# A helical minibinder against Prostate and testis expressed 8

The starting design was a 78-residue minibinder with four helices, all touching its target, Prostate and testis expressed 8 from Murinae. Every structure and binding effect described here is a model's prediction, with no experimental measurement behind it.

Target sequence: MYAAFCCSLLLGSHCNWKIPLDTPAWHLLATLLCVKCKHFNSTKNCLTQSGYCVARRDQKCLLWTVTSDDFLSYGAQTCWTHCVNKYIIRGSVRSEHKCCNSSSLCNQF

Starting binder: DKKEEMIRELIKMYNSLSSSEKEIIKKEAKKELDYLEKKIENVKNLKEAQRIAKKIKALEDYIETGNFTFEGMYILLQ

Predicted starting complex, target first:
Amino acid sequence: MYAAFCCSLLLGSHCNWKIPLDTPAWHLLATLLCVKCKHFNSTKNCLTQSGYCVARRDQKCLLWTVTSDDFLSYGAQTCWTHCVNKYIIRGSVRSEHKCCNSSSLCNQF
Amino acid sequence: DKKEEMIRELIKMYNSLSSSEKEIIKKEAKKELDYLEKKIENVKNLKEAQRIAKKIKALEDYIETGNFTFEGMYILLQ
């Protein structure tokens, strides 16, 4: 009993019981997926491995940008806890957090 | 039909487990959740990311509620 259950639950990729399901993407509609890039450059290219994250209930999608003289310098994209829109200006440099939960991938360019 | 019966039997089996057995399964579910959350960060293909996101959500729902739904179990068996 326990061993068979562990095969079903914990070895899902290894216990390939194919069940045909034309089920709509109900969980996708309730799931907020964000772009994950730890570091992008001034041309918006991710310098790290790019991917995704699933926002938890207390998270939103974040687009963090650092601009200098109104030009993008670098930034990041992630799931962020208690994300709120804010910015800090220091001289010609602006650091900004743009938070969204309107749709999946809303923190993309 | 047979596949739906299998899922319902798995849920019945889970519901008949002791509290200590359920706690072991929850701990393994937390390990799988941590693994998938790291894995999705390096997935380039959006459809694959969406498939993993469904599993993440199903595991989160199970861990939070302590119960498996038919839909959640179906997703985890993919």
């Amino acid at each position: 009993m326990y061993a068979a259950f562990c095969c079903s639950l914990l070895l899902g990729s290894h216990c390939n019981w194919k069940i045909p399901l034309d089920t709509p993407a109900w969980h996708l509609l309730a799931t907020l997926l964000c772009v994950k890039c730890k570091h992008f450059n001034s041309t918006k290219n991710c310098l790290t491995q790019s991917g995704y994250c699933v926002a938890r209930r207390d998270q939103k999608c974040l687009l963090w940008t650092v601009t200098s003289d109104d030009f993008l310098s670098y930034g990041a994209q992630t799931c962020w806890t208690h994300c709120v829109n804010k910015y800090i200006i220091r001289g010609s440099v602006r650091s900004e957090h743009k938070c969204c939960n309107s749709s999946s991938l809303c923190n993309q360019f | 039909d047979k596949k739906e019966e299998m899922i319902r039997e798995l849920i019945k089996m889970y519901n008949s487990l002791s509290s200590s057995e359920k706690e072991i399964i929850k701990k393994e579910a937390k390990k799988e959740l941590d693994y998938l959350e790291k894995k999705i960060e390096n997935v380039k293909n959006l459809k694959e990311a969406q498939r993993i996101a469904k599993k993440i959500k199903a595991l989160e729902d199970y861990i939070e509620t302590g119960n498996f739904t038919f839909e959640g179990m179906y997703i985890l068996l993919q």

Helix 1 and the beginning of helix 2 lay against the target's N-terminal region, around Phe5. The end of helix 2 formed backbone hydrogen bonds with target Gly51 and Tyr52. Helix 3 ran past target Tyr52, Val54 and Leu28, while helix 4 reached target Leu21, Trp26 and His27.

Each mutant of the binder was made from the best design so far, called the reference, and compared with it.

## Helix 2 and its neighbours

As a variant of the starting design, Met6Glu + Glu28Leu was predicted to bind about equally well. Glu6 still packed against target Trp17, whereas Leu28 gave up the glutamate's contact with target Leu10. The extra hydrophobic side chain found no steady partner, and the reference stayed unchanged.

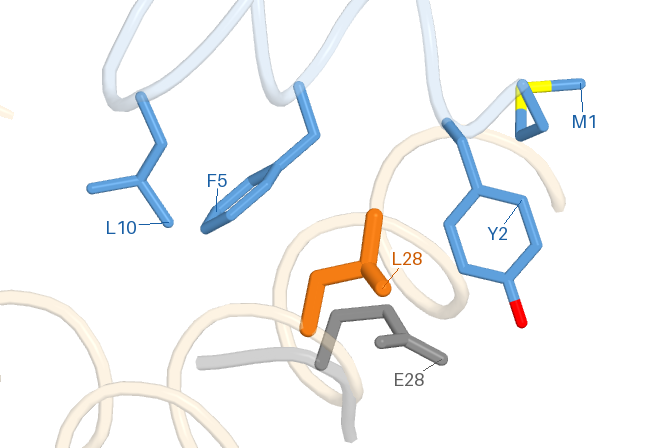
Glu28Leu near target Phe5 and Leu10, with the old side chain in gray, the new one in orange and target residues in blue. Only one of the repeated predictions is pictured each time, with dashes for its possible hydrogen bonds; the discussion ignores those that don't recur across predictions.

Glu28Lys + Asn42Ser seemed to help predicted binding, and this mutant became the reference. Lys28 still touched target Leu10, and Ser42 kept both the packing and the backbone hydrogen bond with target Gln49. Elsewhere, binder Glu60 gained a salt bridge to target Arg56. With the local contacts so similar, neither mutation could be given the credit.

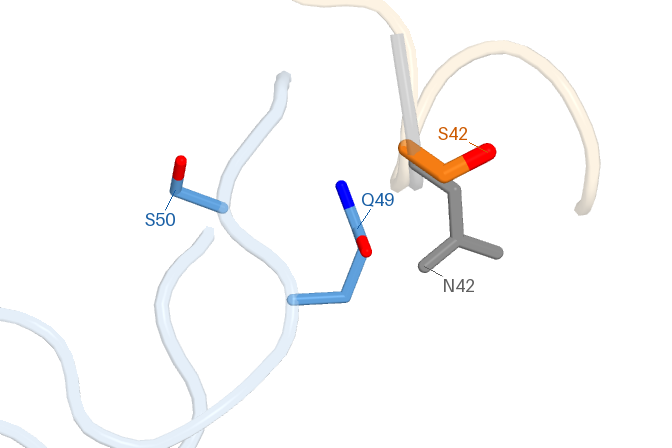
Asn42Ser beside target Gln49 and Ser50.

The computed verdict on Glu41Gln was reduced binding. Glutamine preserved the packing on target Lys36 and the backbone hydrogen bonds to target Gly51 and Tyr52, but lost the salt bridge to Lys36. Since the two side chains are nearly the same shape, the missing charge was the likely cause.

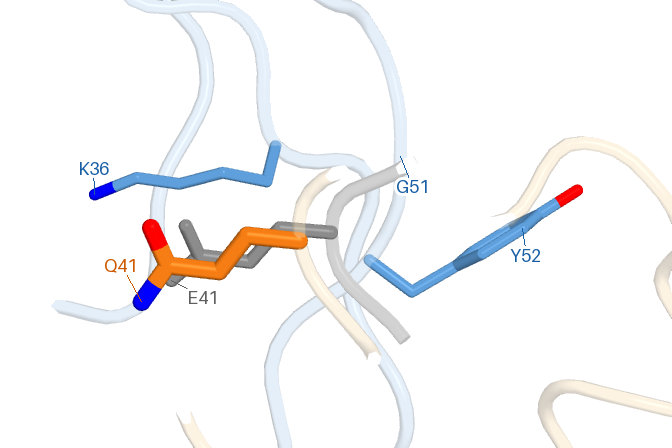
Glu41Gln with target Lys36, Gly51 and Tyr52.

Lys3Val was modelled as about as effective as the reference and was not kept. This helix 1 position moved its packing from target Pro20 to Ile19. Binder Glu37 and Glu60 also lost their salt bridges to target Arg56, suggesting that those pairings were not essential.

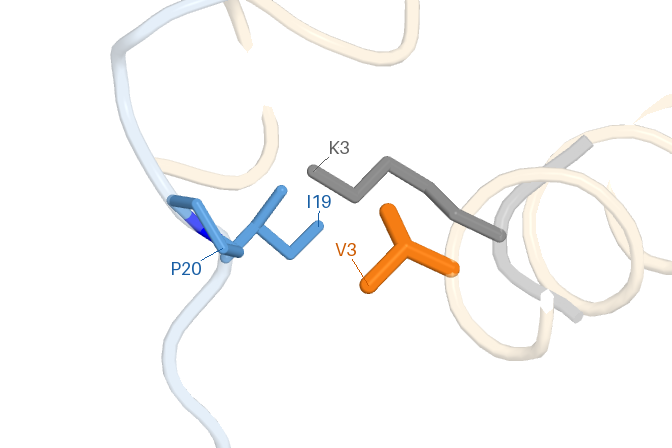
Lys3Val next to target Ile19 and Pro20.

Glu37Thr + Val43Phe appeared to hurt predicted binding badly. Thr37 made no steady contact where glutamate had paired with target Arg56, and binder Glu41 lost its salt bridge to target Lys36. Phe43, in the loop after helix 2, only grazed target residues 50 to 52, as valine had. The lost charge pairs may have contributed, but the mutations were not tested separately.

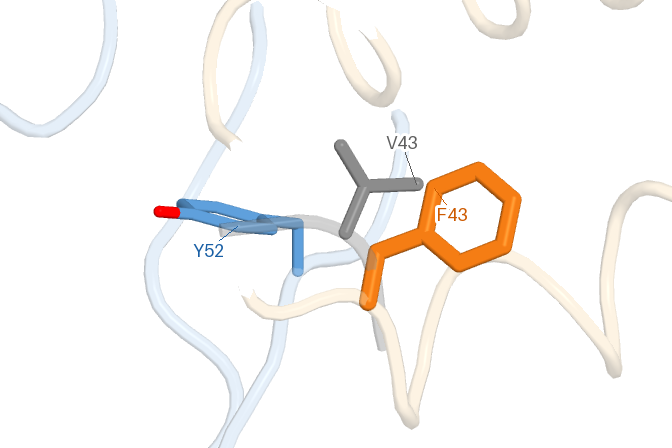
Val43Phe near target Tyr52.

For Lys3Tyr + Ile56Trp, the prediction was greatly reduced binding. Tyr3 added target Ile19 to its Pro20 contact, and Trp56 in helix 3 reached beyond target Val54 to Arg56. However, the binder shifted, and its Glu41 lost the backbone hydrogen bond to target Gly51. The added bulk may have gained contacts at the expense of the overall fit.

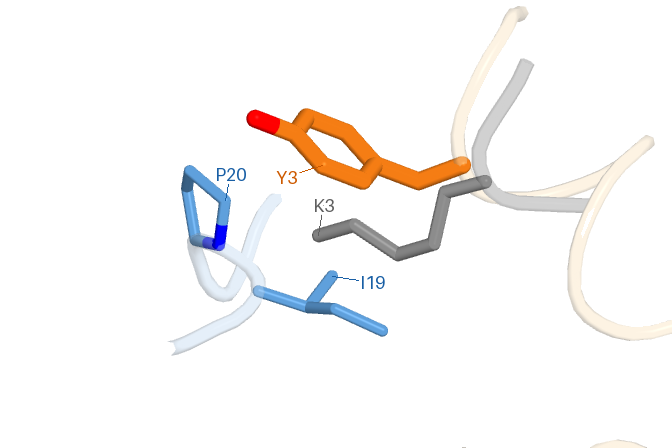
Lys3Tyr against target Ile19 and Pro20.

Ile25Leu + Glu37Lys was predicted to be a weaker binder. Residue 25 traded target Leu9 and Leu10 for Phe5, and the pose moved. Lys37 put a positive charge near target Arg56 in place of a salt bridge, so repulsion was a plausible contributor.

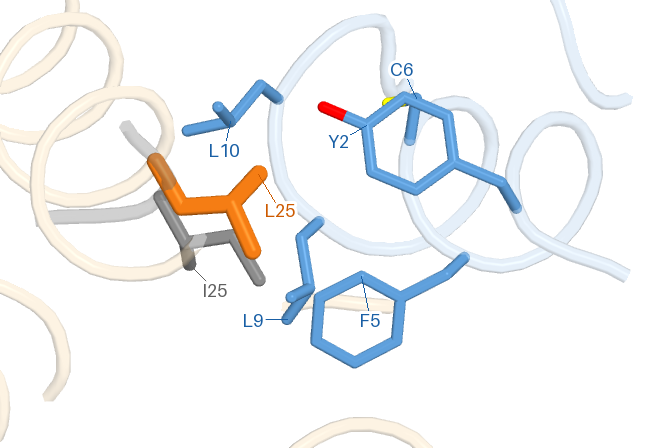
Ile25Leu among target Phe5, Leu9 and Leu10.

## Helix 3 and the surface it crosses

Leu46Met + Arg51Val seemed to do considerable harm in the model. Met46 kept leucine's contacts with target Tyr52 and Leu105 and added Leu33, while position 51 had no steady partner before or after. The binder shifted, but the contacts offered no clear explanation for so large a loss.

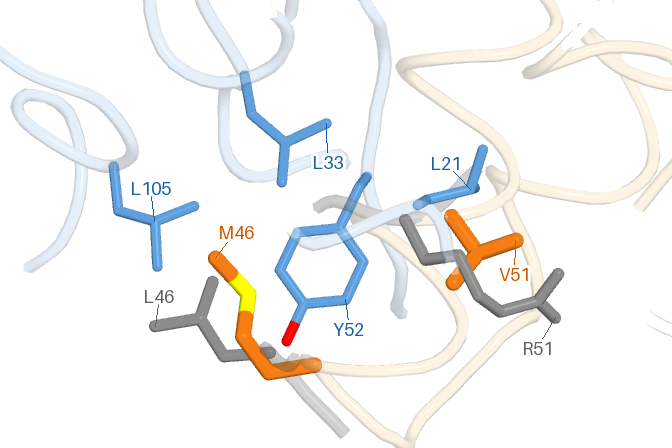
Leu46Met and Arg51Val with target Leu21, Leu33, Tyr52 and Leu105.

The computed verdict on Lys54Gln was greatly improved binding, making it the new reference. In the previous reference, Lys54 had no steady target contact. Gln54 packed against target Trp26, His27 and Leu29 and hydrogen-bonded to the backbone of Leu28 and Leu29. The pose adjusted, and binder Lys57 also met target Leu29. A neutral amide can both donate and accept hydrogen bonds, which probably suited the exposed backbone of this loop.

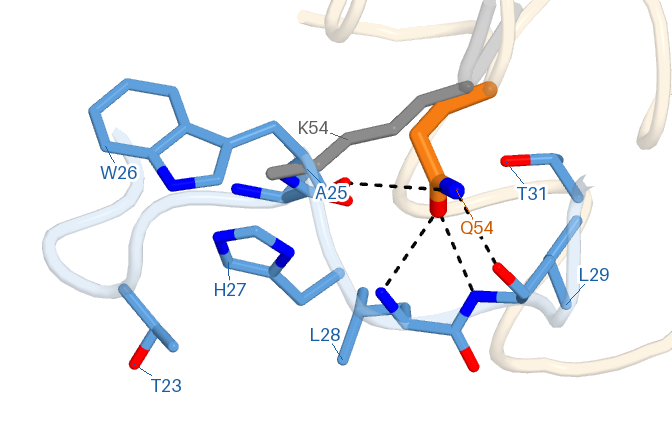
Lys54Gln beside target Trp26, His27, Leu28 and Leu29.

Ile25Val + Glu60Arg was predicted to be a stronger binder and became the reference in turn. Val25 packed on target Phe5 and Leu9, where isoleucine had by then only brushed Leu9 and Leu10. Arg60 gave up the salt bridge to target Arg56, but packed against it and Val54 and hydrogen-bonded to the Val54 backbone. Together, the new contacts apparently outweighed the closeness of like charges.

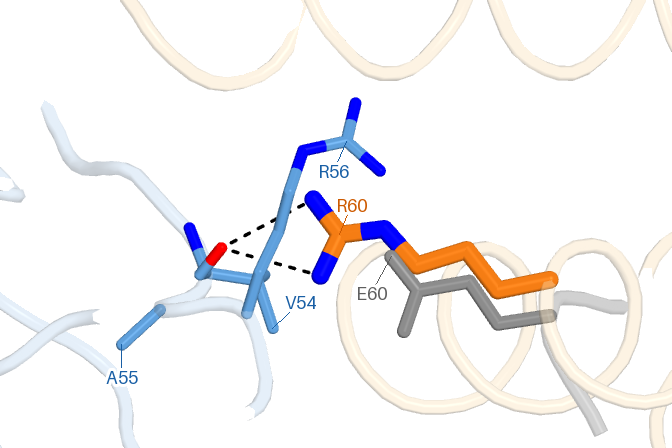
Glu60Arg alongside target Val54, Ala55 and Arg56.

Ile40Tyr + Val43Ala looked very damaging to predicted binding, and the model could not place the binder reliably. Ile40, at the end of helix 2, had packed on target Tyr52 and paired with its backbone, while Val43 had hardly made contact. A larger ring at position 40 may have disrupted that pairing, though the alanine could also have mattered.

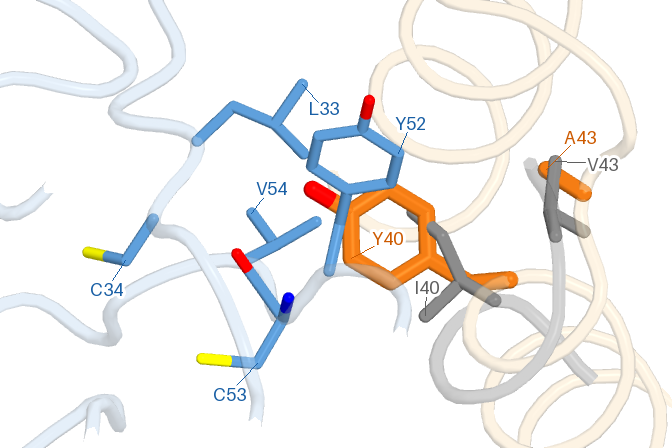
Ile40Tyr + Val43Ala laid onto the reference pose, near target Leu33, Tyr52 and Val54.

For Ala53Arg, the prediction was sharply reduced binding, with no dependable pose. Alanine had only lightly touched target Thr31, Leu33 and Val54. That probably reflected a small residue in a tight space, with no room for a long, charged replacement.

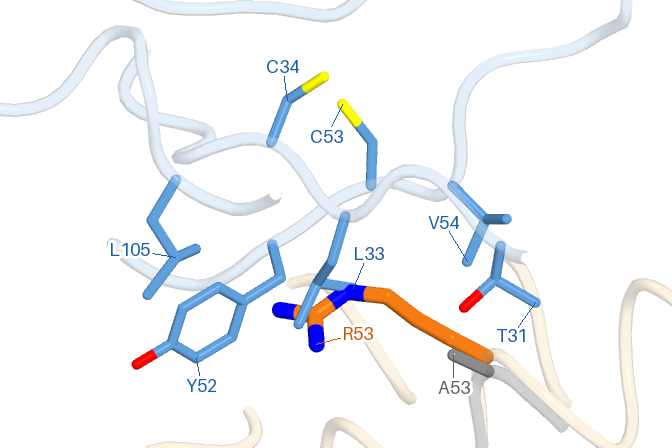
Ala53Arg laid onto the reference pose, among target Thr31, Leu33 and Val54.

Ile56Lys was also modelled as a far weaker binder, and its position on the target was uncertain. Isoleucine had packed against target Val54. Lysine presumably suited that hydrophobic contact poorly, being both flexible and charged.

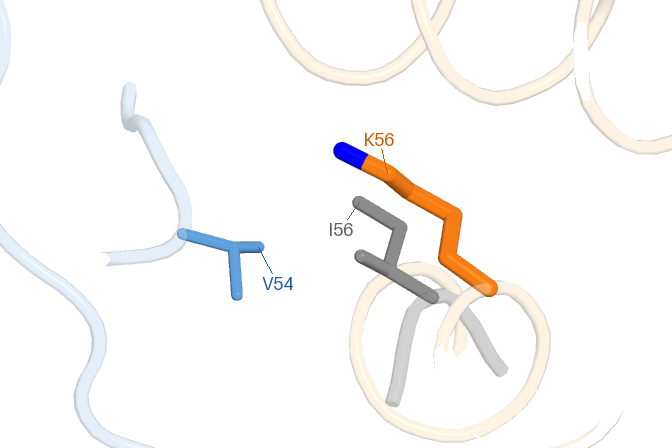
Ile56Lys facing target Val54.

## The flanks and helix 4

Lys28Arg seemed to do little to predicted binding, so lysine stayed. Lys28 had packed on target Phe5, whereas arginine only skimmed target residues 9 to 12. As with the earlier leucine mutant, losing steady contact here appeared to cost little.

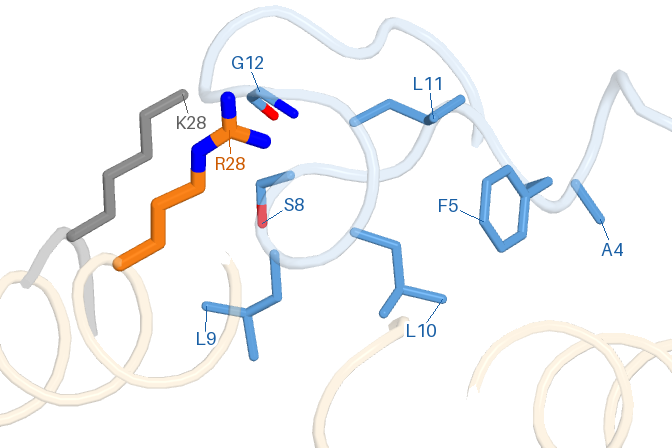
Lys28Arg near target Phe5, Leu9 and Leu10.

The computed verdict on Ile56Met + Tyr74Lys was much reduced binding. Met56 still touched target Val54, but Lys74 lost the tyrosine's packing on target Ile19, Ala25 and Leu28. Binder Gln54 also lost its hydrogen bonds to the target loop. The aromatic ring may have helped hold that loop in place, although the methionine could not be ruled out as a cause.

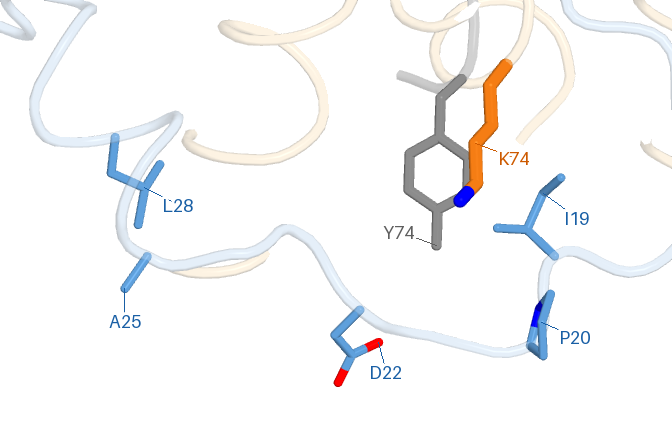
Tyr74Lys with target Ile19, Ala25 and Leu28.

Lys3Arg + Leu77Trp was predicted to be about as effective as the reference and was not adopted. Position 3 kept target Ile19 while exchanging Trp17 for Leu21. Trp77 packed on target Ile19 just as leucine had, so its larger ring found no new partner.

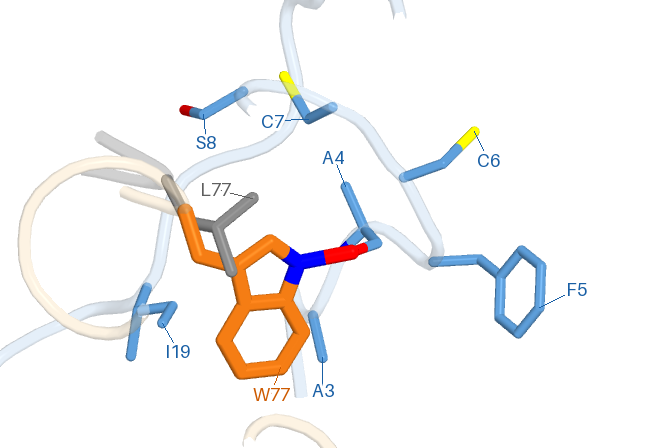
Leu77Trp near target Phe5, Ser8 and Ile19.

## What the predictions favor for this target

The best design carried Ile25Val + Glu28Lys + Asn42Ser + Lys54Gln + Glu60Arg. It was predicted to bind far better than the start, with a confidently modelled interface.

Final binder: DKKEEMIRELIKMYNSLSSSEKEIVKKKAKKELDYLEKKIESVKNLKEAQRIAQKIKALRDYIETGNFTFEGMYILLQ

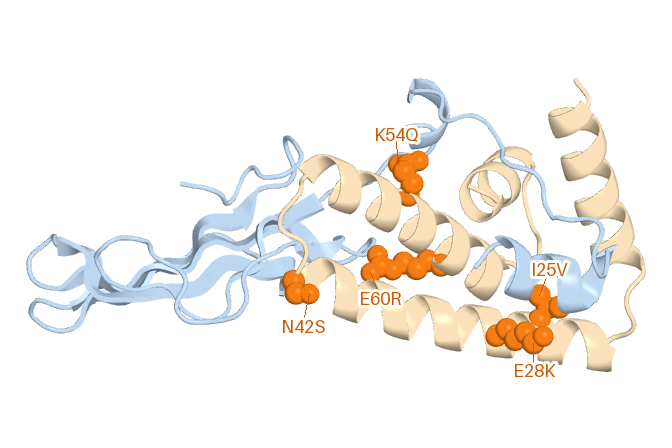
The final complex, with the target in pale blue, the binder in pale orange and side chains that differ from the start as orange spheres.

The clearest preferences were for glutamine at binder position 54, bonding to the backbone of target Leu28 and Leu29, and for a negative charge at 41, facing target Lys36. The predictions also favored a small residue at 53 and isoleucine at 56, against target Val54. Every mutant that replaced Ile56 fared far worse, though only lysine was tested alone.

Evidence from paired mutations was less direct. It favored keeping binder Ile40 and Leu46 around target Tyr52, Tyr74 against the target's Ile19 to Leu28 region, and Glu37 near target Arg56. It also supported Val25 on target Phe5 and Leu9, together with Arg60 reaching the target Val54 backbone. Binder positions 3, 28 and 77 looked more tolerant.

Overall, the predictions favored hydrogen bonds to the target's backbone, supported by closely fitting hydrophobic side chains. They argued against neutralizing binder Glu41, or putting long, charged residues at binder positions 53 and 56.